Engineer: The target is HPt (Histidine-containing phosphotransfer) domain-containing protein from Thiothrix eikelboomii, and the binder is a nanobody. Each chain is numbered sequentially as shown.

Target sequence: MITNIEPMDGVNLEQGLRNTGDSVKVYTRLLANFFISCPDYHQQLQAAIQENKPEQIRRVIHKLYGVSELLGVELIARDCSFLLSNPQTQAENQLLMESKLSNLLLHLDRIYMQNQDKIQIWNKR

Starting nanobody, the first baseline: QVQLVETGGGLVQPGGSLRLSCTASGFTVSDYLMTWYRQAPGKQRELVAVILSGGGGANYTDSVRGRFTISRDNTKNMVYLQMNSLKPEDTAVYYCNVPEYNSWGQGTQVTVSS

Here is the predicted structure of the unmutated complex.
């Protein structure tokens, strides 16, 4: 019986568990699925940025925000929230917005790489 | 409570150097994207430099690229702006900022004059 979850950088476990109904089994499976998806989110974002597709960028960020907020992945949710909340920043602060997108890409890679052991353990259920 | 305090400004001749410091409290600087802005008299505040959260990199507005370097010291919870080859156009109040908190310091004056 697994009743305790090791702390993870950038993840609010108590909030994520509460948001998903207080089931450790359900939460850890959902979290592992999210970790597995992070490289795909990274690739989608990177491609949309390189192709200068702002509507596609926003669509991916919106999806990321929803799932990261639900699961308590604050590292990702915080980046997404900032990017979604700045509707008037598109032209006048391009350096800031580009830097924030780069930071999100960095965080997607980090959360994937740092949680490989948890993907192995939790995804088998 | 998030607080930012800028120091290190002063009067310097063209071509000179200054190092600005930003002391942060209430959060860990390596966890956040940190910025420096500046505001010249009668002008809008403008972004100067950005440093990504730990392990990332830095970026700069074109007018300072190659002359300014943003960095941080995680053990002291501080962010720095090393300013070299200063020009009169760099005269401004410089502000450290954490965009995610929309938190600003009081600023430090840099004056570049002969």
């Amino acid at each position: 019986m697994i009743t305790n979850i090791e702390p993870m950088d950038g993840v609010n476990l108590e909030q994520g568990l509460r948001n998903t109904g207080d089931s450790v089994k359900v939460y850890t499976r959902l979290l592992a699925n999210f970790f597995i998806s992070c490289p795909d989110y990274h690739q989608q974002l990177q491609a949309a940025i390189q192709e200068n597709k702002p509507e596609q960028i926003r669509r991916v960020i919106h999806k990321l925000y929803g799932v990261s907020e639900l699961l308590g992945v604050e590292l990702i949710a915080r980046d997404c929230s900032f990017l979604l909340s700045n509707p008037q920043t598109q032209a006048e602060n391009q350096l800031l917005m580009e830097s924030k997108l780069s930071n999100l890409l960095l965080h997607l890679d980090r959360i994937y790489m740092q949680n490989q052991d948890k993907i192995q353990i939790w995804n088998k259920r | 409570q998030v607080q930012l305090v800028e120091t290190g400004g002063g009067l310097v001749q063209p071509g000179g150097s200054l190092r600005l410091s930003c002391t942060a409290s209430g959060f860990t600087v390596s966890d956040y994207l940190m910025t420096w802005y500046r505001q010249a008299p009668g002008k809008q505040r403008e972004l100067v430099a950005v440093i990504l959260s730990g392990g990332g990199g830095a970026n700069y507005t074109d007018s300072v690229r190659g002359r300014f370097t943003i960095s941080r010291d995680n053990t002291k919870n501080m962010v720095y702006l090393q300013m070299n080859s200063l020009k009169p156009e760099d005269t401004a109040v410089y502000y450290c900022n954490v965009p995610e908190y929309n938190s600003w310091g009081q600023g430090t004056q840099v004056t570049v004059s002969s």

Analyst: Structures and binding effects alike are computed from models here, and no experiment has tested them.

Engineer: Start with P99Q, in the binder's CDR3. Pro99 packs against the target's Phe82 and Leu96. Does the mutation make the nanobody bind better?

Analyst: No, the prediction is that it binds worse, so the baseline stays. Gln99 still lies against Phe82 and Leu96, but the neighboring binder residue Glu100 loses its salt bridge with the target's Arg78. A likely reason is that a polar amide suits two hydrophobic side chains less well than proline does.

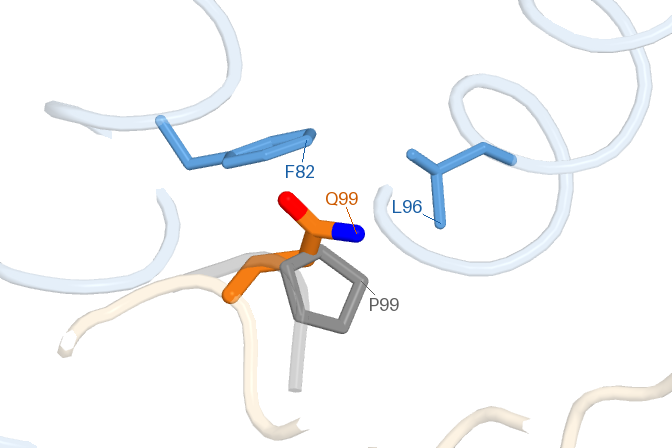
Close-up of P99Q, with the old side chain in gray, the new one in orange, and the target's Phe82 and Leu96 in blue. Dashes in these pictures mark polar contacts in a single prediction; a bond that most other predictions lack is treated as absent in the text.

Engineer: Next is G56W, in CDR2. Gly56 makes only marginal contact with the target's Leu106. Explain what a tryptophan there does to binding.

Analyst: It is predicted to impair binding severely, and the baseline is kept. The model finds no reliable placement for this candidate, so there are no new contacts to interpret. Tryptophan is the largest side chain and glycine has none, so crowding is a plausible cause.

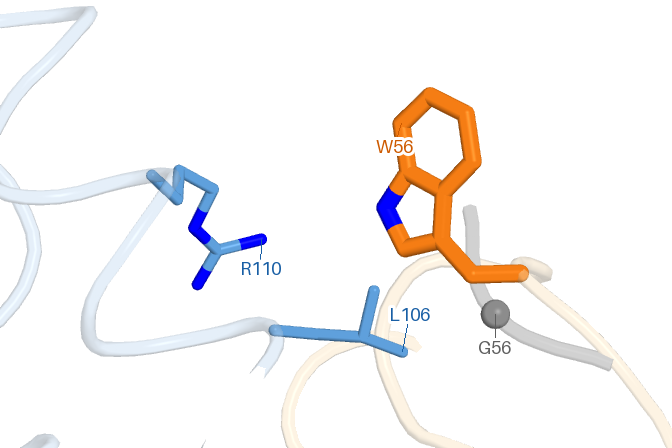
Close-up of G56W, with the target's Leu106 and Arg110.

Engineer: What about N59L, also in CDR2? Asn59 packs on the target's Leu95. Does the mutation make this a weaker binder?

Analyst: Yes, much weaker by prediction, and it is not carried forward. Again the modeled complex has no trustworthy pose. On paper a leucine should like Leu95, so the contacts don't explain the result. Perhaps the polar character of asparagine matters at this spot.

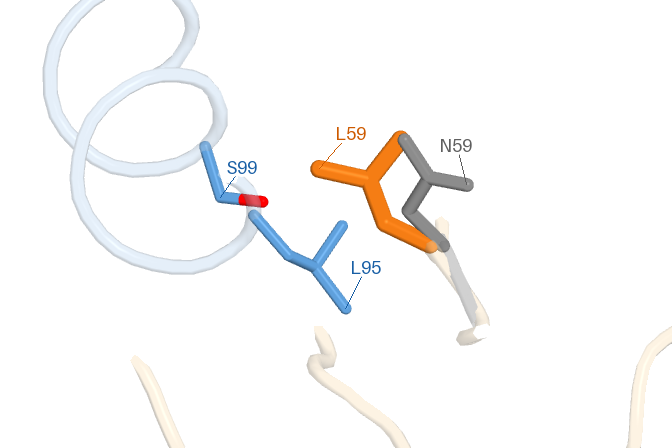
Close-up of N59L, the variant laid onto the earlier design's pose, with the target's Leu95 and Ser99.

Engineer: Now E100D, in CDR3. Glu100 forms salt bridges with the target's Arg78 and Lys100 and packs on both, though its negative charge also sits near the target's Asp79. What is the mutation likely to do to binding?

Analyst: Likely enhance it, according to the prediction, so E100D joins the baseline. Asp100 keeps both salt bridges and still packs on Arg78, but no longer packs on Lys100. Asp79 remains an unfavorable neighbor. Aspartate carries the same charge on a shorter side chain, which may simply fit better here.

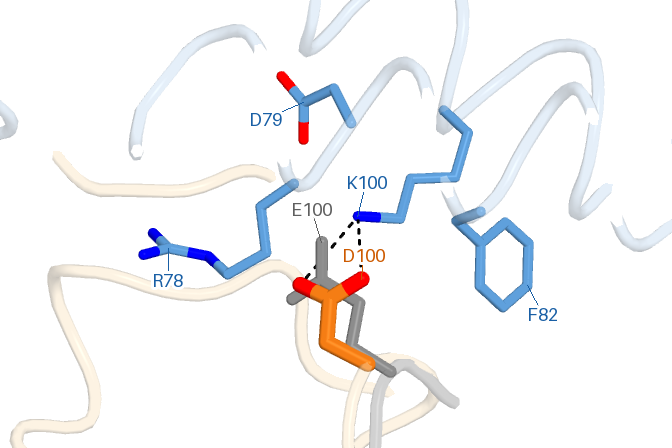
Close-up of E100D, with the target's Arg78, Asp79, Phe82 and Lys100.

Engineer: Back to position 59 with N59Y. In the baseline, Asn59 still packs on the target's Leu95. Which direction does affinity for the target move?

Analyst: Sharply downward in the predictions, and Asn59 stays. Tyr59 does pack on Leu95 and adds Ser99, so this candidate loses despite touching more of the target. The likeliest reading is that the bulky aromatic ring is too large for the space asparagine occupies.

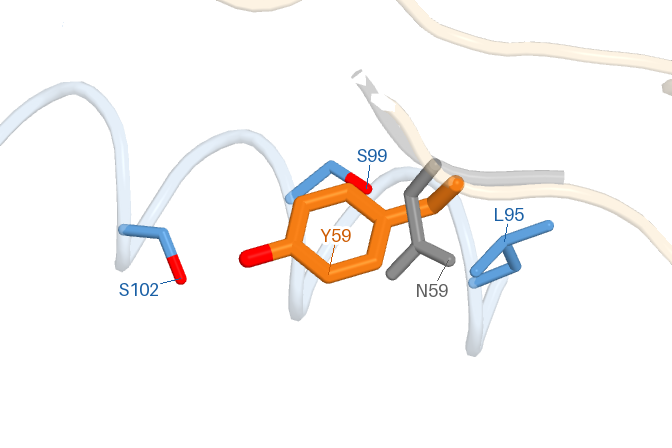
Close-up of N59Y, with the target's Leu95, Ser99 and Ser102.

Engineer: D100G then, at the CDR3 position that changed earlier. Asp100 has its salt bridges with the target's Arg78 and Lys100, plus packing on Arg78. Is glycine an upgrade?

Analyst: No, it is predicted to be a steep downgrade, and Asp100 remains. The model no longer settles on a dependable pose. Glycine has no side chain and no charge, so nothing is left at this position to pair with the two basic target residues, which probably accounts for much of the loss.

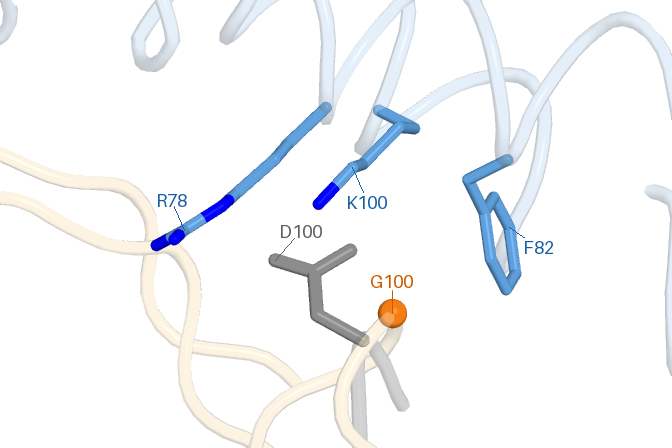
Close-up of D100G, with the target's Arg78, Phe82 and Lys100.

Engineer: Position 99 again, this time P99I. In the current baseline, Pro99 packs on the target's Phe82. Does isoleucine improve binding?

Analyst: No, binding is predicted to get worse, and proline is retained. Ile99 reaches Phe82, Leu96 and Lys100, and the binder's Asp31 gains a salt bridge with the target's Arg110. Against that, the binder's Tyr32 stops packing on Arg78, and Gly54 loses its backbone hydrogen bond to Arg110. The contacts point both ways and don't settle the cause; the bulkier side chain may disturb its surroundings.

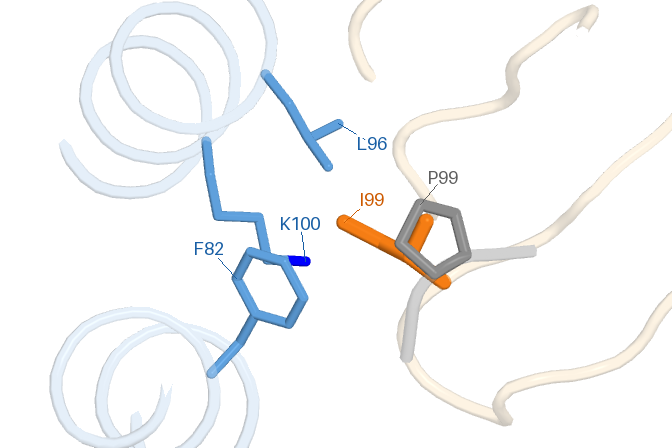
Close-up of P99I, with the target's Phe82, Leu96 and Lys100.

Engineer: L52Y is next, in CDR2. Leu52 packs on the target's Ser99, Ser102 and Asn103. Explain the effect of a tyrosine.

Analyst: It is predicted to impair binding badly, so Leu52 is kept. No confident arrangement of the complex emerges, which leaves the new contacts unknown. Tyrosine is larger than leucine and carries a polar hydroxyl, and either feature could be unwelcome where leucine sits snugly.

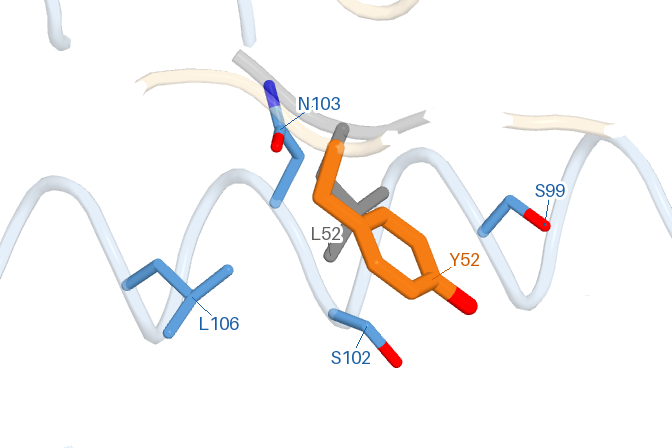
Close-up of L52Y, with the target's Ser99, Ser102, Asn103 and Leu106.

Engineer: Consider S30R, in CDR1. Ser30 makes no steady contact with the target. Does arginine there make this a weaker binder?

Analyst: No, a stronger one by prediction, and S30R is carried forward with E100D. Arg30 forms a salt bridge with the target's Asp9, although it also sits near the like-charged Arg110. Elsewhere, the binder's Asp31 gains a salt bridge with Arg110, and the Ser53 side chain hydrogen-bonds to Arg110 rather than Asn103. The new pairing of opposite charges with Asp9 is the probable source of the gain.

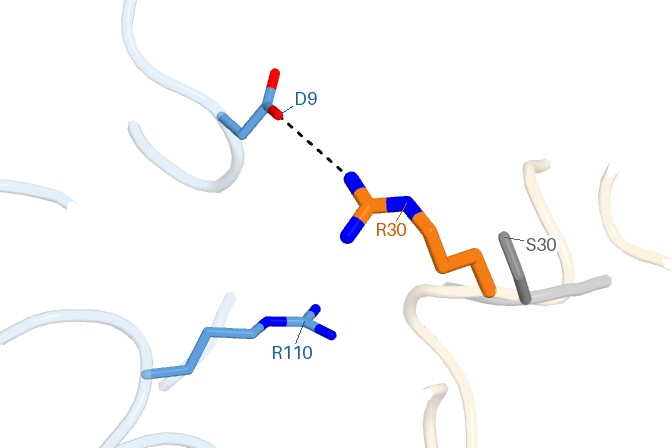
Close-up of S30R, with the target's Asp9 and Arg110.

Engineer: L33Y, also in CDR1. Leu33 packs on the target's Ser99, Lys100 and Asn103. What is the mutation likely to do to binding?

Analyst: Likely diminish it, and by a lot, in the predictions. The baseline is unchanged. The modeled pose is not reliable enough to assign contacts to Tyr33. The larger aromatic side chain probably doesn't fit in leucine's place.

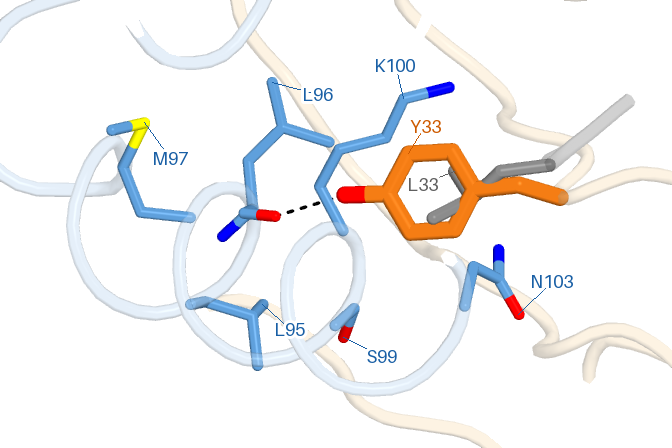
Close-up of L33Y, with the target's Leu95, Leu96, Met97, Ser99, Lys100 and Asn103.

Engineer: Now G54V, in CDR2. Gly54 uses its backbone to hydrogen-bond the target's Arg110. Which way does affinity move?

Analyst: Nowhere; it is predicted to stay about where it was, so the mutation isn't adopted. Val54 keeps the same backbone hydrogen bond. The binder's Ser53 regains a side-chain hydrogen bond to Asn103, and Asp100 regains a salt bridge with Arg78, yet neither shifts the overall result. Because the contact here comes from the backbone, the side chain probably matters little.

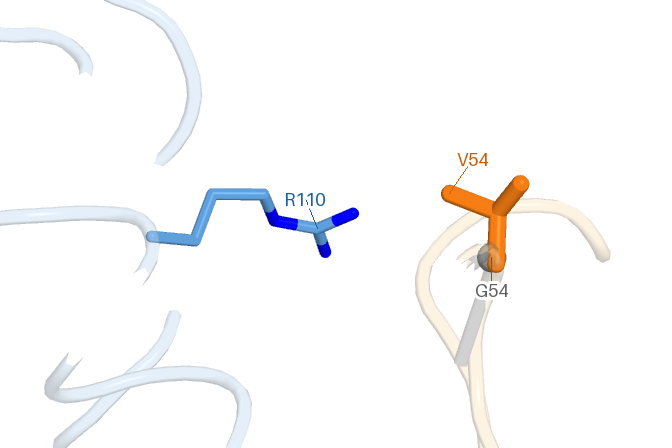
Close-up of G54V, with the target's Arg110.

Engineer: Return to position 33 with L33I. Leu33 still packs on the target's Ser99, Lys100 and Asn103, and isoleucine is a close relative. Is it an upgrade?

Analyst: No, the prediction is a large downgrade, and Leu33 stays. Ile33 packs on Lys100 and Asn103 but loses Ser99. The binder's Ser53 also trades its hydrogen bond with Arg110 for one with Asn103. The two side chains are equally hydrophobic in broad terms, so this suggests that leucine's particular shape matters, though the contact changes look small for so big a drop.

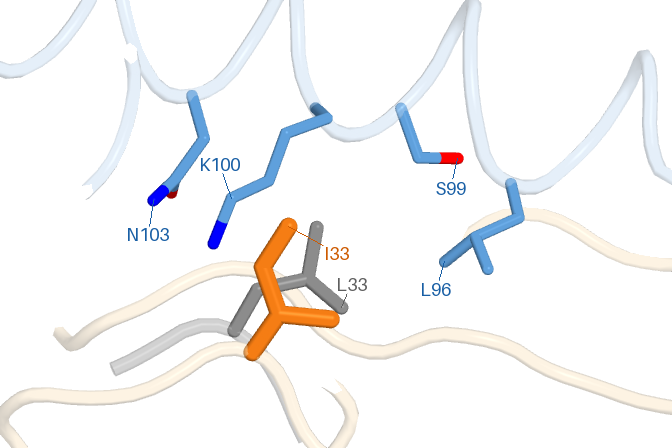
Close-up of L33I, with the target's Leu96, Ser99, Lys100 and Asn103.

Engineer: G54D puts a negative charge in CDR2, where Gly54's backbone hydrogen-bonds the target's Arg110. Does that make the nanobody bind better?

Analyst: No, binding is predicted to stay about the same, and glycine is kept. Asp54 retains the backbone hydrogen bond, but no salt bridge with Arg110 appears. The binder's Ser53 again swaps its side-chain hydrogen bond from Arg110 to Asn103. The added charge seems to find no productive partner, which fits the flat result.

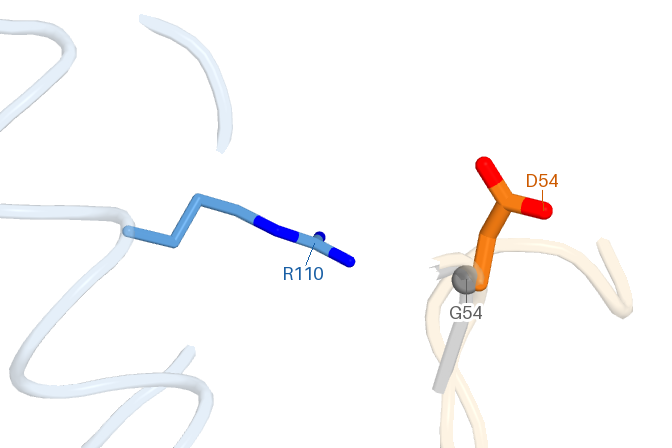
Close-up of G54D, with the target's Arg110.

Engineer: Next door is S53W. Ser53's backbone hydrogen-bonds the target's Asn103, while its side chain hydrogen-bonds His107 and Arg110 and packs on His107. Explain what tryptophan does to binding.

Analyst: It is predicted to weaken binding greatly, so Ser53 stays. Trp53 keeps the backbone bond to Asn103 and packs on Leu106, His107 and Arg110, but the side-chain hydrogen bonds are gone. The binder's Asp31 and Gly54 also lose their backbone hydrogen bonds, to Arg78 and Arg110 respectively. The likely problem is bulk: the large ring system gains surface contact while upsetting the polar network around it.

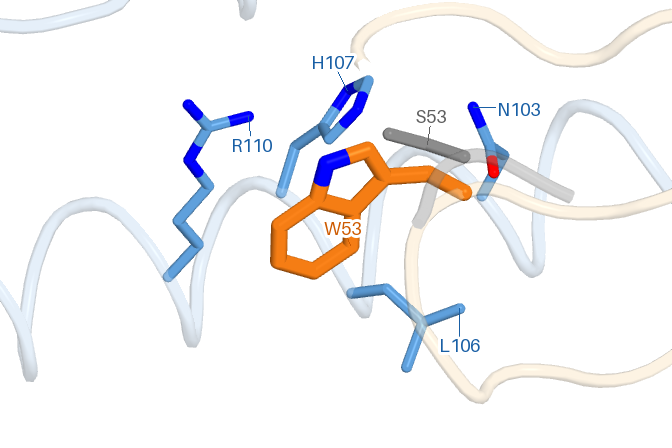
Close-up of S53W, with the target's Asn103, Leu106, His107 and Arg110.

Engineer: Try T35S, in CDR1. Thr35 makes only slight contact with the target's Leu96. Does the mutation make this a weaker binder?

Analyst: No, binding is predicted to be essentially unchanged, and the baseline stands. Ser35 has no steady contact with the target. Serine keeps the hydroxyl and drops only a methyl group, so little was at stake.

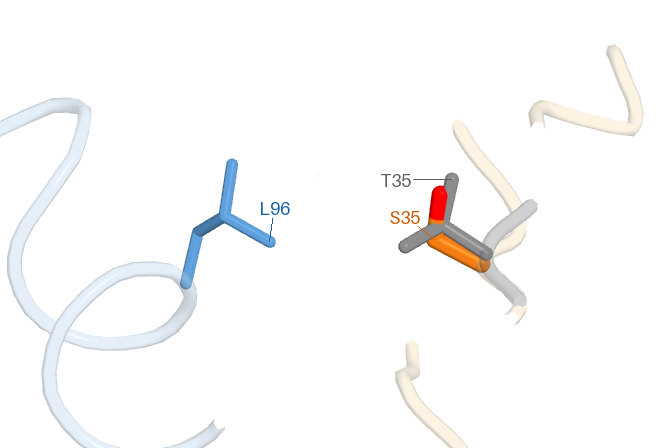
Close-up of T35S, with the target's Leu96.

Engineer: R30K revisits the CDR1 position that gained an arginine. Arg30 has its salt bridge with the target's Asp9 and sits near Arg110. What is lysine likely to do?

Analyst: Likely nothing much; the prediction puts it level with the baseline, which keeps Arg30. Lys30 makes the same salt bridge with Asp9 and has the same like-charged neighbor in Arg110. That suggests the positive charge matters more than which basic residue supplies it.

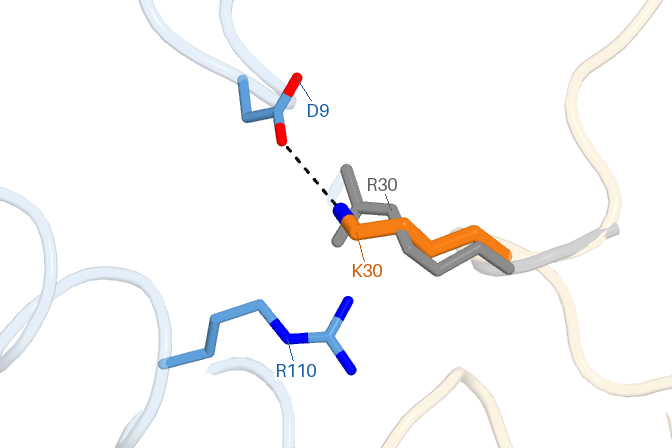
Close-up of R30K, with the target's Asp9 and Arg110.

Engineer: And L33T, at the position where Leu33 packs on the target's Ser99, Lys100 and Asn103. Which direction does affinity move?

Analyst: Strongly downward in the predictions, and Leu33 is retained. Thr33 replaces the packing with a hydrogen bond to Lys100. The binder's Tyr37 and Asn59 pick up hydrogen bonds to Asn93 and Ser99, and Val50 packs on Leu96, but Asp31 loses its salt bridge with Arg110 and Tyr32 its packing on Arg78. The smaller, more polar threonine probably cannot replace leucine's hydrophobic contact.

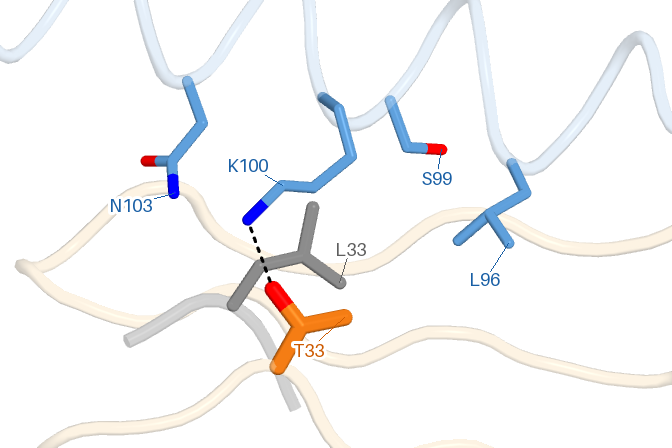
Close-up of L33T, with the target's Leu96, Ser99, Lys100 and Asn103.

Engineer: So which design is the overall best?

Analyst: The one carrying S30R/E100D, predicted to bind far better than the starting nanobody.

Best design: QVQLVETGGGLVQPGGSLRLSCTASGFTVRDYLMTWYRQAPGKQRELVAVILSGGGGANYTDSVRGRFTISRDNTKNMVYLQMNSLKPEDTAVYYCNVPDYNSWGQGTQVTVSS

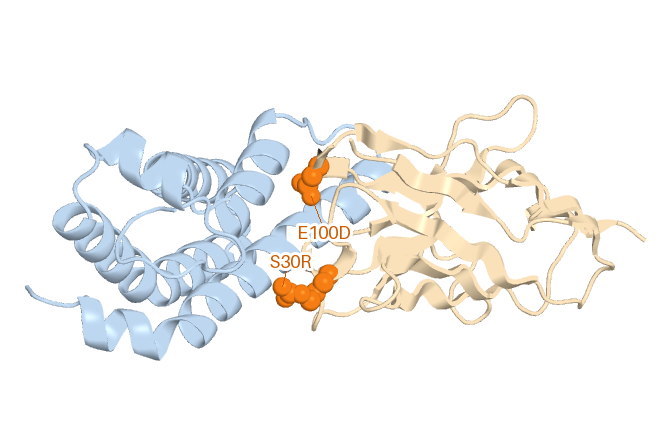
The whole final complex, with the target in pale blue, the binder in pale orange, and the side chains that differ from the start as orange spheres.

Engineer: What does this target want from a binder?

Analyst: The predictions favor matching its charges at the edges and keeping a close-fitting center. At binder position 30, they favor a basic side chain facing the target's Asp9; arginine and lysine look equivalent. At position 100, they favor a short acid facing Arg78 and Lys100: aspartate beats glutamate, and glycine fares far worse.

Between those, Leu33 is the most demanding position tested. Tyrosine, isoleucine and threonine all cost a great deal, so both hydrophobicity and shape seem to count. Leu52 packs nearby and does not accept tyrosine, the only replacement tried. Pro99 is preferred against Phe82 over both glutamine and isoleucine, and Asn59 beside Leu95 over both leucine and tyrosine, though the reason at 59 is unclear.

In CDR2, the predictions favor keeping Ser53 small and polar near Asn103, His107 and Arg110, and leaving Gly56 without bulk; tryptophan is the only test at each. Position 54 is forgiving, since its backbone makes the contact, and position 35 tolerates serine.

What to avoid is large aromatics in this packed surface: every one tried is predicted to hurt badly, even where it touches more of the target. Extra contacts alone are a poor guide here.